Researcher: The target is a bacterial TfoX N-terminal domain-containing protein, and the binder is a nanobody, numbered sequentially along its chain.

Target: MRRPSAARGTLKSMRVTDGFRAFVLEQLSRVKAVRARAMFGGVGLYAGDLFFGIVAADTLYLKVDDSNRARYEAAGMKPFKPYAERAMTMSYYQVPAHVIEDADELAAWARASVRAAERARTQGPVRRRR

Starting design: DVQLVESGGGSVQAGGSLRLSCAASGRISSFYQMAWFRQAPGKEREFVVAIDVESGETSYADSVKGRFTISVDNAKDTVYLQMNSLKPEDTAVYYCAAVRDDPRTGKPKYYWGLGTQVTVSS

In silico complex, binder last:
Amino acid sequence: MRRPSAARGTLKSMRVTDGFRAFVLEQLSRVKAVRARAMFGGVGLYAGDLFFGIVAADTLYLKVDDSNRARYEAAGMKPFKPYAERAMTMSYYQVPAHVIEDADELAAWARASVRAAERARTQGPVRRRR
Amino acid sequence: DVQLVESGGGSVQAGGSLRLSCAASGRISSFYQMAWFRQAPGKEREFVVAIDVESGETSYADSVKGRFTISVDNAKDTVYLQMNSLKPEDTAVYYCAAVRDDPRTGKPKYYWGLGTQVTVSS
């Protein structure tokens, strides 16, 4: 059997290797209750029930709002675009290499993303009425 | 195990509309995401749209944005794709898909329908 089933369920360009997934989870071990779940386009990261990050094409992206966007932009990081062109709802940015490689710094950035996800969930219904 | 069955495909003139349905044999609230993909003859299967089942957050391919809309009816365990302003390049087999962890193994499991043909003639 040569045809990998995983390739059929996920776009090849978005594949996440087992090694990278394990590395990301290890680097996030200082963040409480982090879990990974499969999704189309990659792997979703949760802190408890809060979706705060994405791994796609062996790249880590974290949730961004107005409170933490500036540091991503200052590092030249781009929003997550899983399918060729942008989606208007893209609120995840690539994490710089120096951050992902430093578990203490990554934990600080990740906790900010968890807070951003918490704010979005708390205000989601009100914002939807707009 | 859960099965996904698409319906609503057919032939339509350019500029027309179609609504695809995807009925799940189980609770769609158990999935993390549901999505539509399409495959034109001789081409690789391509992403069209996905929806996070819990949050309702959506992501569309640029080629369909503003023309296609995904929606979920949790009560009927059905996902819809409303396709407006159809173009000949939208001609493809459309597949409904879903993902969750397999409750028996804890490993990710992807579910695919058999597809429904959409043909847009100019």
């Amino acid at each position: 059997m040569r045809r990998p089933s995983a390739a059929r369920g996920t776009l090849k360009s978005m594949r996440v290797t087992d090694g990278f997934r394990a590395f990301v989870l290890e680097q996030l071990s200082r963040v409480k209750a982090v879990r990974a779940r499969a999704m189309f386009g990659g792997v979703g990261l949760y802190a408890g029930d809060l979706f705060f990050g994405i791994v796609a094409a062996d790249t880590l992206y974290l949730k961004v709002d107005d409170s933490n966007r500036a540091r991503y932009e200052a590092a030249g990081m781009k929003p997550f675009k899983p399918y060729a062109e942008r989606a208007m709802t893209m609120s995840y940015y690539q994490v710089p290499a120096h951050v992902i490689e430093d578990a203490d710094e990554l934990a600080a950035w990740a906790r900010a993303s968890v807070r951003a996800a918490e704010r979005a969930r708390t205000q989601g219904p009100v914002r939807r009425r707009r | 195990d859960v099965q996904l069955v698409e319906s609503g495909g057919g032939s339509v003139q350019a500029g027309g509309s179609l609504r695809l349905s995807c009925a799940a044999s189980g609770r769609i609230s158990s999935f993390y995401q549901m999505a539509w993909f399409r495959q034109a003859p001789g081409k690789e299967r391509e992403f069209v749209v996905a929806i996070d089942v819990e949050s309702g957050e959506t992501s569309y391919a640029d080629s369909v944005k503003g023309r296609f809309t995904i929606s979920v009816d949790n009560a009927k365990d059905t996902v819809y794709l409303q396709m407006n302003s159809l173009k000949p390049e939208d001609t493809a087999v459309y597949y409904c898909a879903a993902v969750r962890d397999d409750p028996r193994t804890g490993k990710p499991k992807y579910y695919w329908g058999l597809g429904t043909q959409v043909t847009v003639s100019s």

How does it sit?

Modeller: The structures and outcomes here all come from prediction, so real binding may differ. Target F40, in a loop, lies against binder Q33 and A35 of CDR1, A97, V99 and Y110 of CDR3, and framework F37 and W112. Binder Y32 and V99 cover the preceding target strand, R37 to M39, while framework F47, D62 and K65 meet the target stretch from Y83 to M88.

Researcher: How does Y32F+S59E+Y110L fare against the starting design?

Modeller: It is predicted to fare worse. Binder Y32 rests on target R37, S59 in CDR2 has no stable partner, and Y110 lies against F40 while hydrogen-bonding to the M39 backbone. The candidate has no reliable placement. Leucine cannot make that side-chain hydrogen bond, which may matter, but the mutations cannot be judged separately.

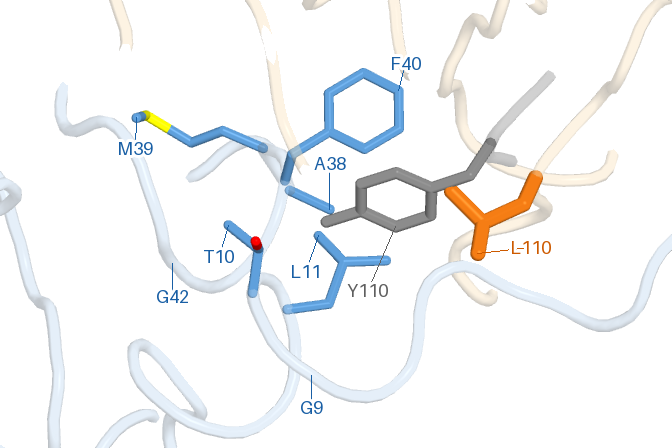
Y110L near target A38, M39 and F40, with the old side chain gray, the new one orange and target residues blue. Dashes in these pictures mark polar contacts in a single prediction; the description keeps to bonds found in a majority of the models.

Researcher: True or false: D52S+V99T+Y110L changes binding very little.

Modeller: False; predicted binding deteriorates. Binder D52, in CDR2, only grazes target Y46, while V99 covers A38, M39 and F40. The candidate has no dependable pose. A polar threonine and the loss of the Y110 ring could both disturb the surface around F40, though no single mutation can be blamed.

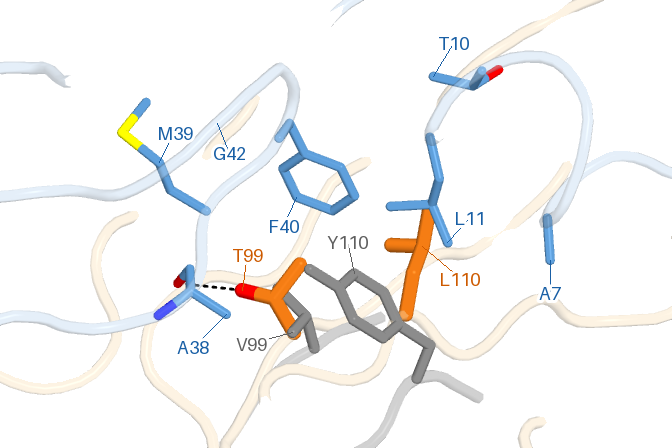
Y110L and V99T near target A38, M39 and F40.

Researcher: Does Q33V bind more tightly or more loosely?

Modeller: More loosely, by prediction. Binder Q33 lies against target M39 and F40 and hydrogen-bonds to the F40 backbone. With valine, the placement becomes uncertain, plausibly because its short, nonpolar side chain cannot supply that bond.

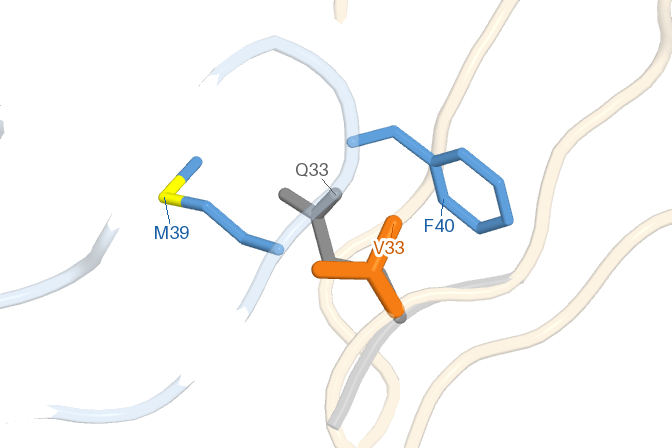
Q33V laid onto the earlier design's pose, with target M39 and F40.

Researcher: Where does E54I stand relative to the starting design?

Modeller: Ahead in predicted binding, so it becomes the current lead. Binder E54, in CDR2, has no stable contact, whereas isoleucine nestles against target R37 and D49. The binder shifts, its E57 forming a salt bridge with target K63 and a hydrogen bond with Y92, and its F37 reaching A7. Removing a negative charge near D49 may help, as may the added nonpolar contact.

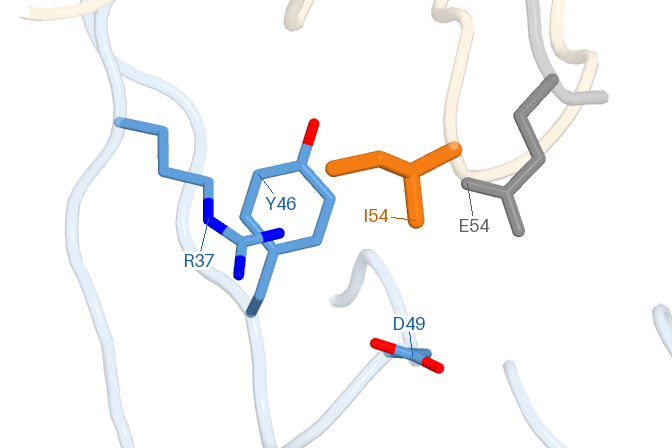
E54I with target R37, Y46 and D49.

Researcher: Is Q33E predicted to strengthen or weaken binding?

Modeller: To weaken it. Binder Q33 holds target M39 and F40, and with glutamate no trustworthy pose emerges. A charge beside these nonpolar residues may be costly unless it finds a partner, but there are no new contacts to confirm that.

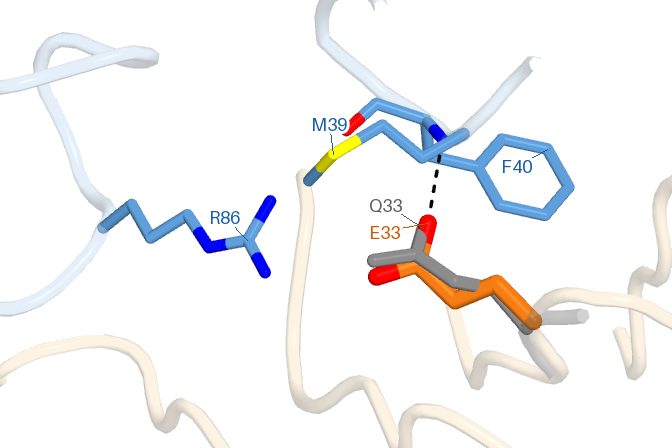
Q33E with target M39, F40 and R86.

Researcher: How does A35W fare against the current lead?

Modeller: Far worse, as modelled. Binder A35 puts just a methyl group against target F40, and the tryptophan candidate cannot be placed with confidence. Its large ring probably takes the space F40 needs.

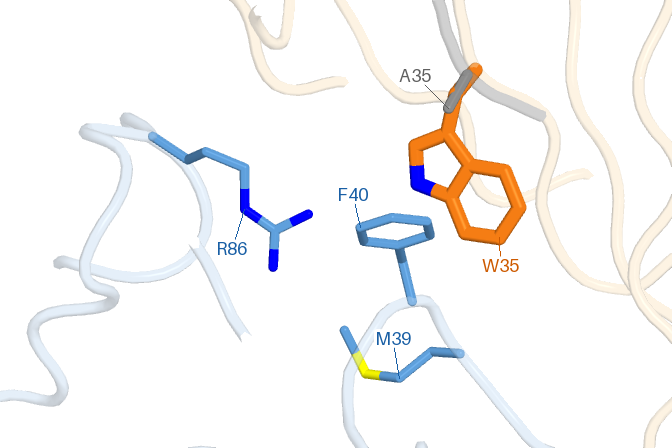
A35W with target M39, F40 and R86.

Researcher: True or false: T58S changes binding very little.

Modeller: True in the prediction, and the lead stays. Binder T58, in CDR2, brushes target M88 and R128, and serine brushes A87, M88 and T89. Binder F37 loses its contact with A7. Neither that contact nor threonine's methyl group seems to contribute much.

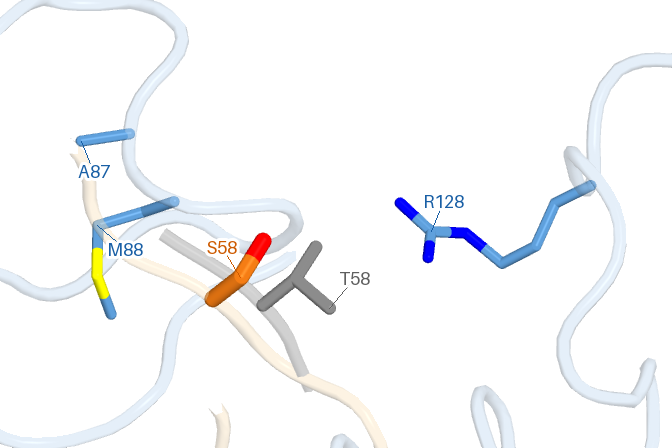
T58S with target A87, M88 and R128.

Researcher: Does A97L bind more tightly or more loosely?

Modeller: Far more loosely, in the model. Binder A97 sits against target F40, and leucine leaves no reliable pose. As at position 35, the likely problem is crowding: a larger hydrophobic side chain is no help if it fills the recess that receives the phenyl ring.

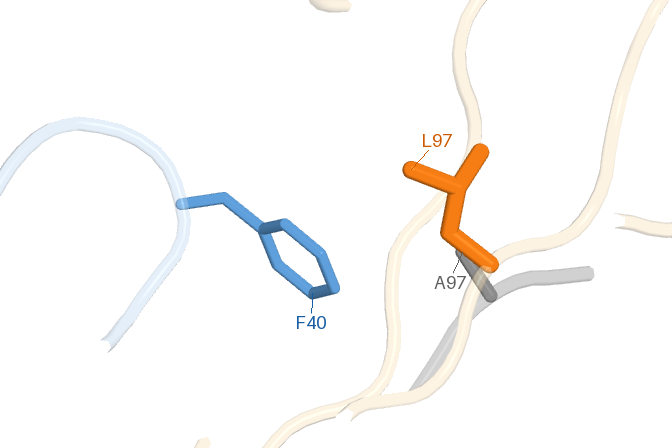
A97L with target F40.

Researcher: Where does Y32N+S55N+G56D stand relative to the current lead?

Modeller: Ahead, by prediction, and all three mutations carry forward. Binder Y32 rests on target R37 and A38; asparagine keeps the R37 contact and hydrogen-bonds to the A38 backbone. In CDR2, S55 skims target F51, N55 skims Y46, D49 and F51, and neither residue at 56 has a lasting contact.

The binder moves, and D101 in CDR3 gains a salt bridge with target R21, contact with R37 and a hydrogen bond to the A38 backbone. Binder E57 lets go of K63 and Y92, and F37 of A7. A better grip on the target strand may outweigh those losses, but the credit belongs to the set.

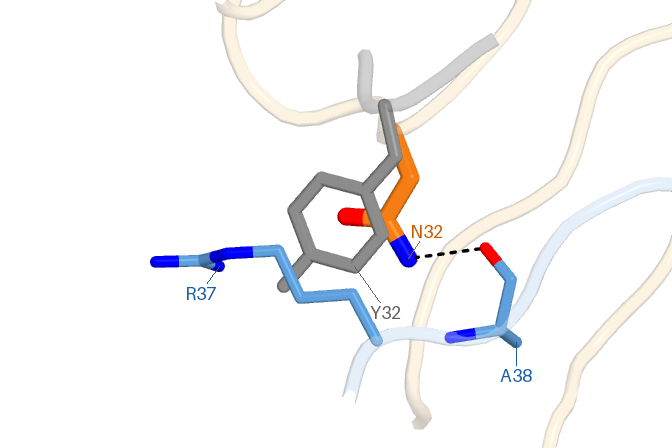
Y32N with target R37 and A38.

Researcher: Is V99M predicted to strengthen or weaken binding?

Modeller: To weaken it greatly. Binder V99 fits against target A38, M39 and F40, while the methionine candidate has no convincing placement. Methionine is also nonpolar but longer and more flexible, which suggests that valine's compact shape matters.

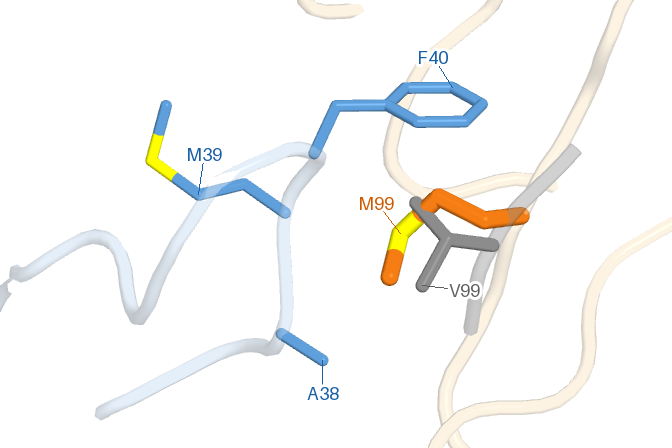
V99M with target A38, M39 and F40.

Researcher: How does I54R fare against the current lead?

Modeller: It is expected to fare worse. Binder I54 now lies against target R37 and Y46. Arginine keeps the R37 contact but puts positive charge beside positive charge. The pose changes, and although binder W112 reaches target P4, the salt bridges from binder D101 to R21 and binder K107 to D18 break. Repulsion may be what pulls CDR3 away from those helical target residues.

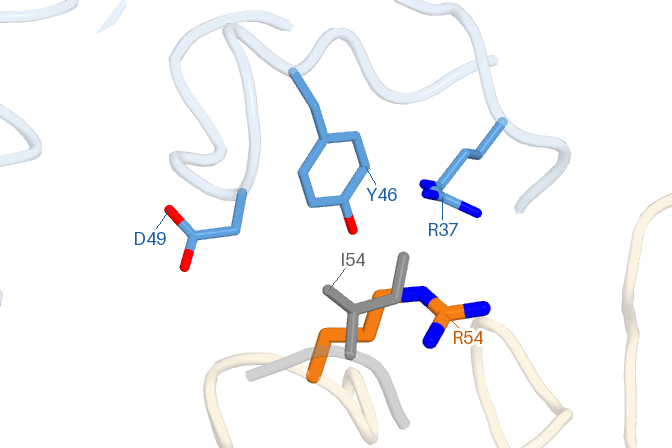
I54R with target R37, Y46 and D49.

Researcher: True or false: I54V changes binding very little.

Modeller: True, as computed, so isoleucine stays. The shorter valine gives up close contact with target R37 and Y46 and only grazes R37 and D49. The binder adjusts, bringing its D52 against Y46, which may compensate. Since glutamate and arginine each trail isoleucine, being uncharged here seems more important than exact size.

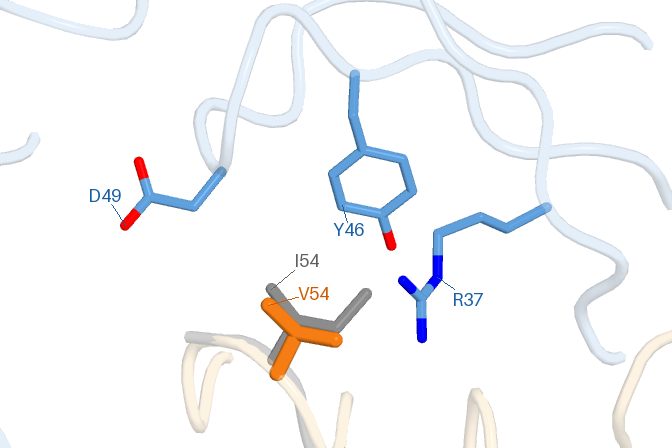
I54V with target R37, Y46 and D49.

Researcher: On the current lead, does Q33E bind more tightly or more loosely?

Modeller: More tightly, the model predicts, and it becomes the lead. Like glutamine, binder E33 contacts target M39 and F40 and is modelled with a hydrogen bond to the F40 backbone. It adds a salt bridge with R86, in a target loop, and the pose shifts to bring binder D52 against Y46.

This same mutation is predicted to hurt before Y32N+S55N+G56D is in place. Those mutations may position the binder so that the charge can pair with R86.

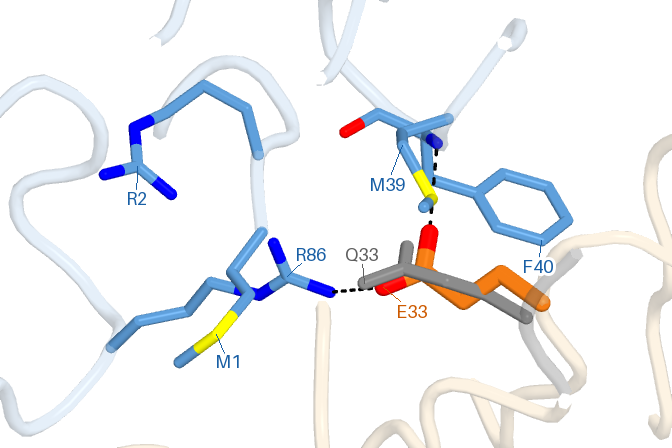
Q33E with target M39, F40 and R86.

Researcher: Where does T58D stand relative to the current lead?

Modeller: Behind it in the prediction. Binder T58 only brushes target R128, whereas aspartate forms a salt bridge with R130, at the end of the target chain. Meanwhile binder D101 loses its packing against A38. A bridge to a possibly mobile tail may be worth less than that central contact, though the contacts do not fully explain the decline.

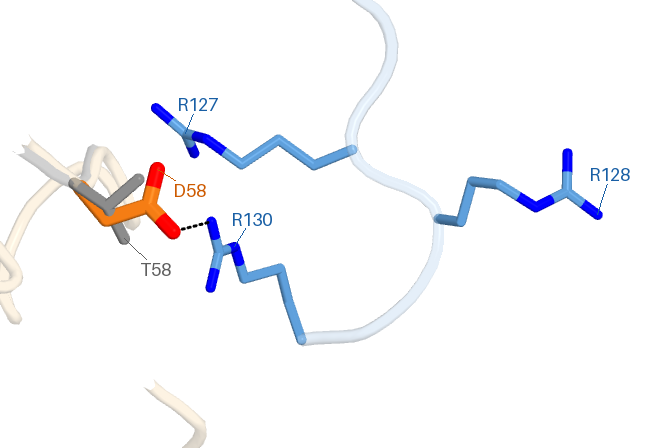
T58D with target R127, R128 and R130.

Researcher: Is S59A predicted to strengthen or weaken binding?

Modeller: Neither; predicted binding stays about the same, and serine remains. Binder S59 makes only glancing contact with target R86, and alanine has no stable partner. The hydroxyl appears to add little in this pose.

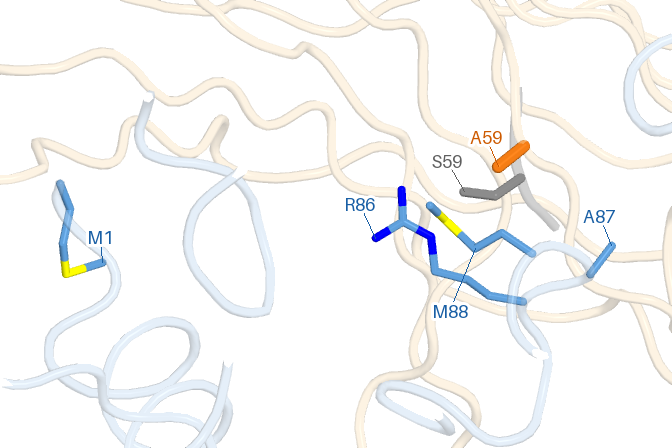
S59A with target R86, A87 and M88.

Researcher: How does D52S fare against the current lead?

Modeller: It is predicted to fare better, and it is kept. Binder D52 presses against target Y46 and hydrogen-bonds to it. Serine keeps the bond without the packing, and the binder shifts so that its N55 hydrogen-bonds to the backbone of target D49. A smaller, neutral residue may let CDR2 settle nearer that acidic loop. The result also suggests that D52S+V99T+Y110L suffers from its other mutations, although the background differs.

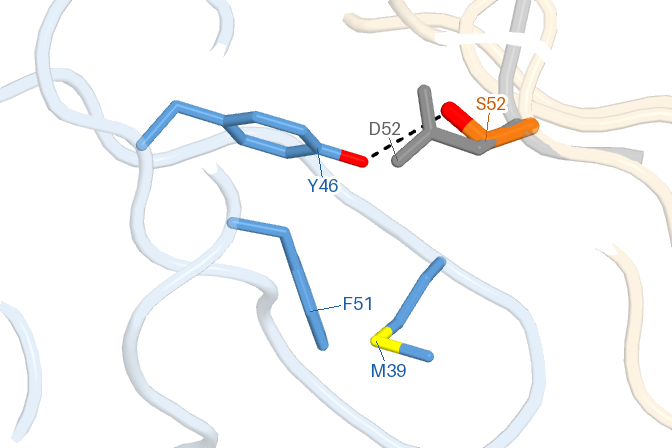
D52S with target M39, Y46 and F51.

Researcher: Which design is best overall?

Modeller: The one carrying Y32N+Q33E+D52S+E54I+S55N+G56D. Its predicted binding is far better than the starting design's, and its interface is modelled with confidence.

Final design: DVQLVESGGGSVQAGGSLRLSCAASGRISSFNEMAWFRQAPGKEREFVVAISVINDETSYADSVKGRFTISVDNAKDTVYLQMNSLKPEDTAVYYCAAVRDDPRTGKPKYYWGLGTQVTVSS

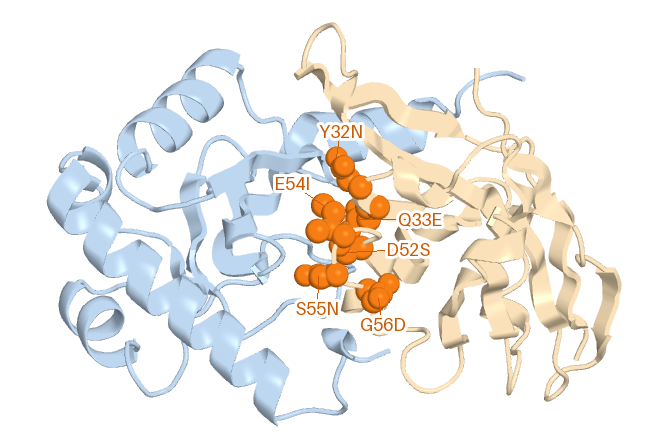
The whole final complex, with the target pale blue, the binder pale orange and side chains that differ from the start as orange spheres.

Researcher: What does this target want from a binder?

Modeller: Above all, the predictions favor a close-fitting recess for target F40: small alanines at binder 35 and 97, compact valine at 99, and aromatic F37, Y110 and W112 around them, though those aromatics are not tested singly.

Around that recess, the favored design uses polar side chains. Binder N32 and D101 hydrogen-bond to the target A38 backbone, and binder D101, K107 and E57 pair with target R21, D18 and R127 respectively. Position 33 appears to need a polar residue that reaches the F40 backbone, with glutamate favored only where it can pair with R86. In CDR2, the predictions favor serine at 52 for target Y46 and an uncharged isoleucine or valine at 54 beside R37 and D49, with N55 reaching the D49 backbone. Serine at 58 and alanine at 59 are tolerated.

They disfavor extra bulk at 35, 97 or 99, valine at 33, glutamate or arginine at 54, and aspartate at 58, even though it gains a salt bridge.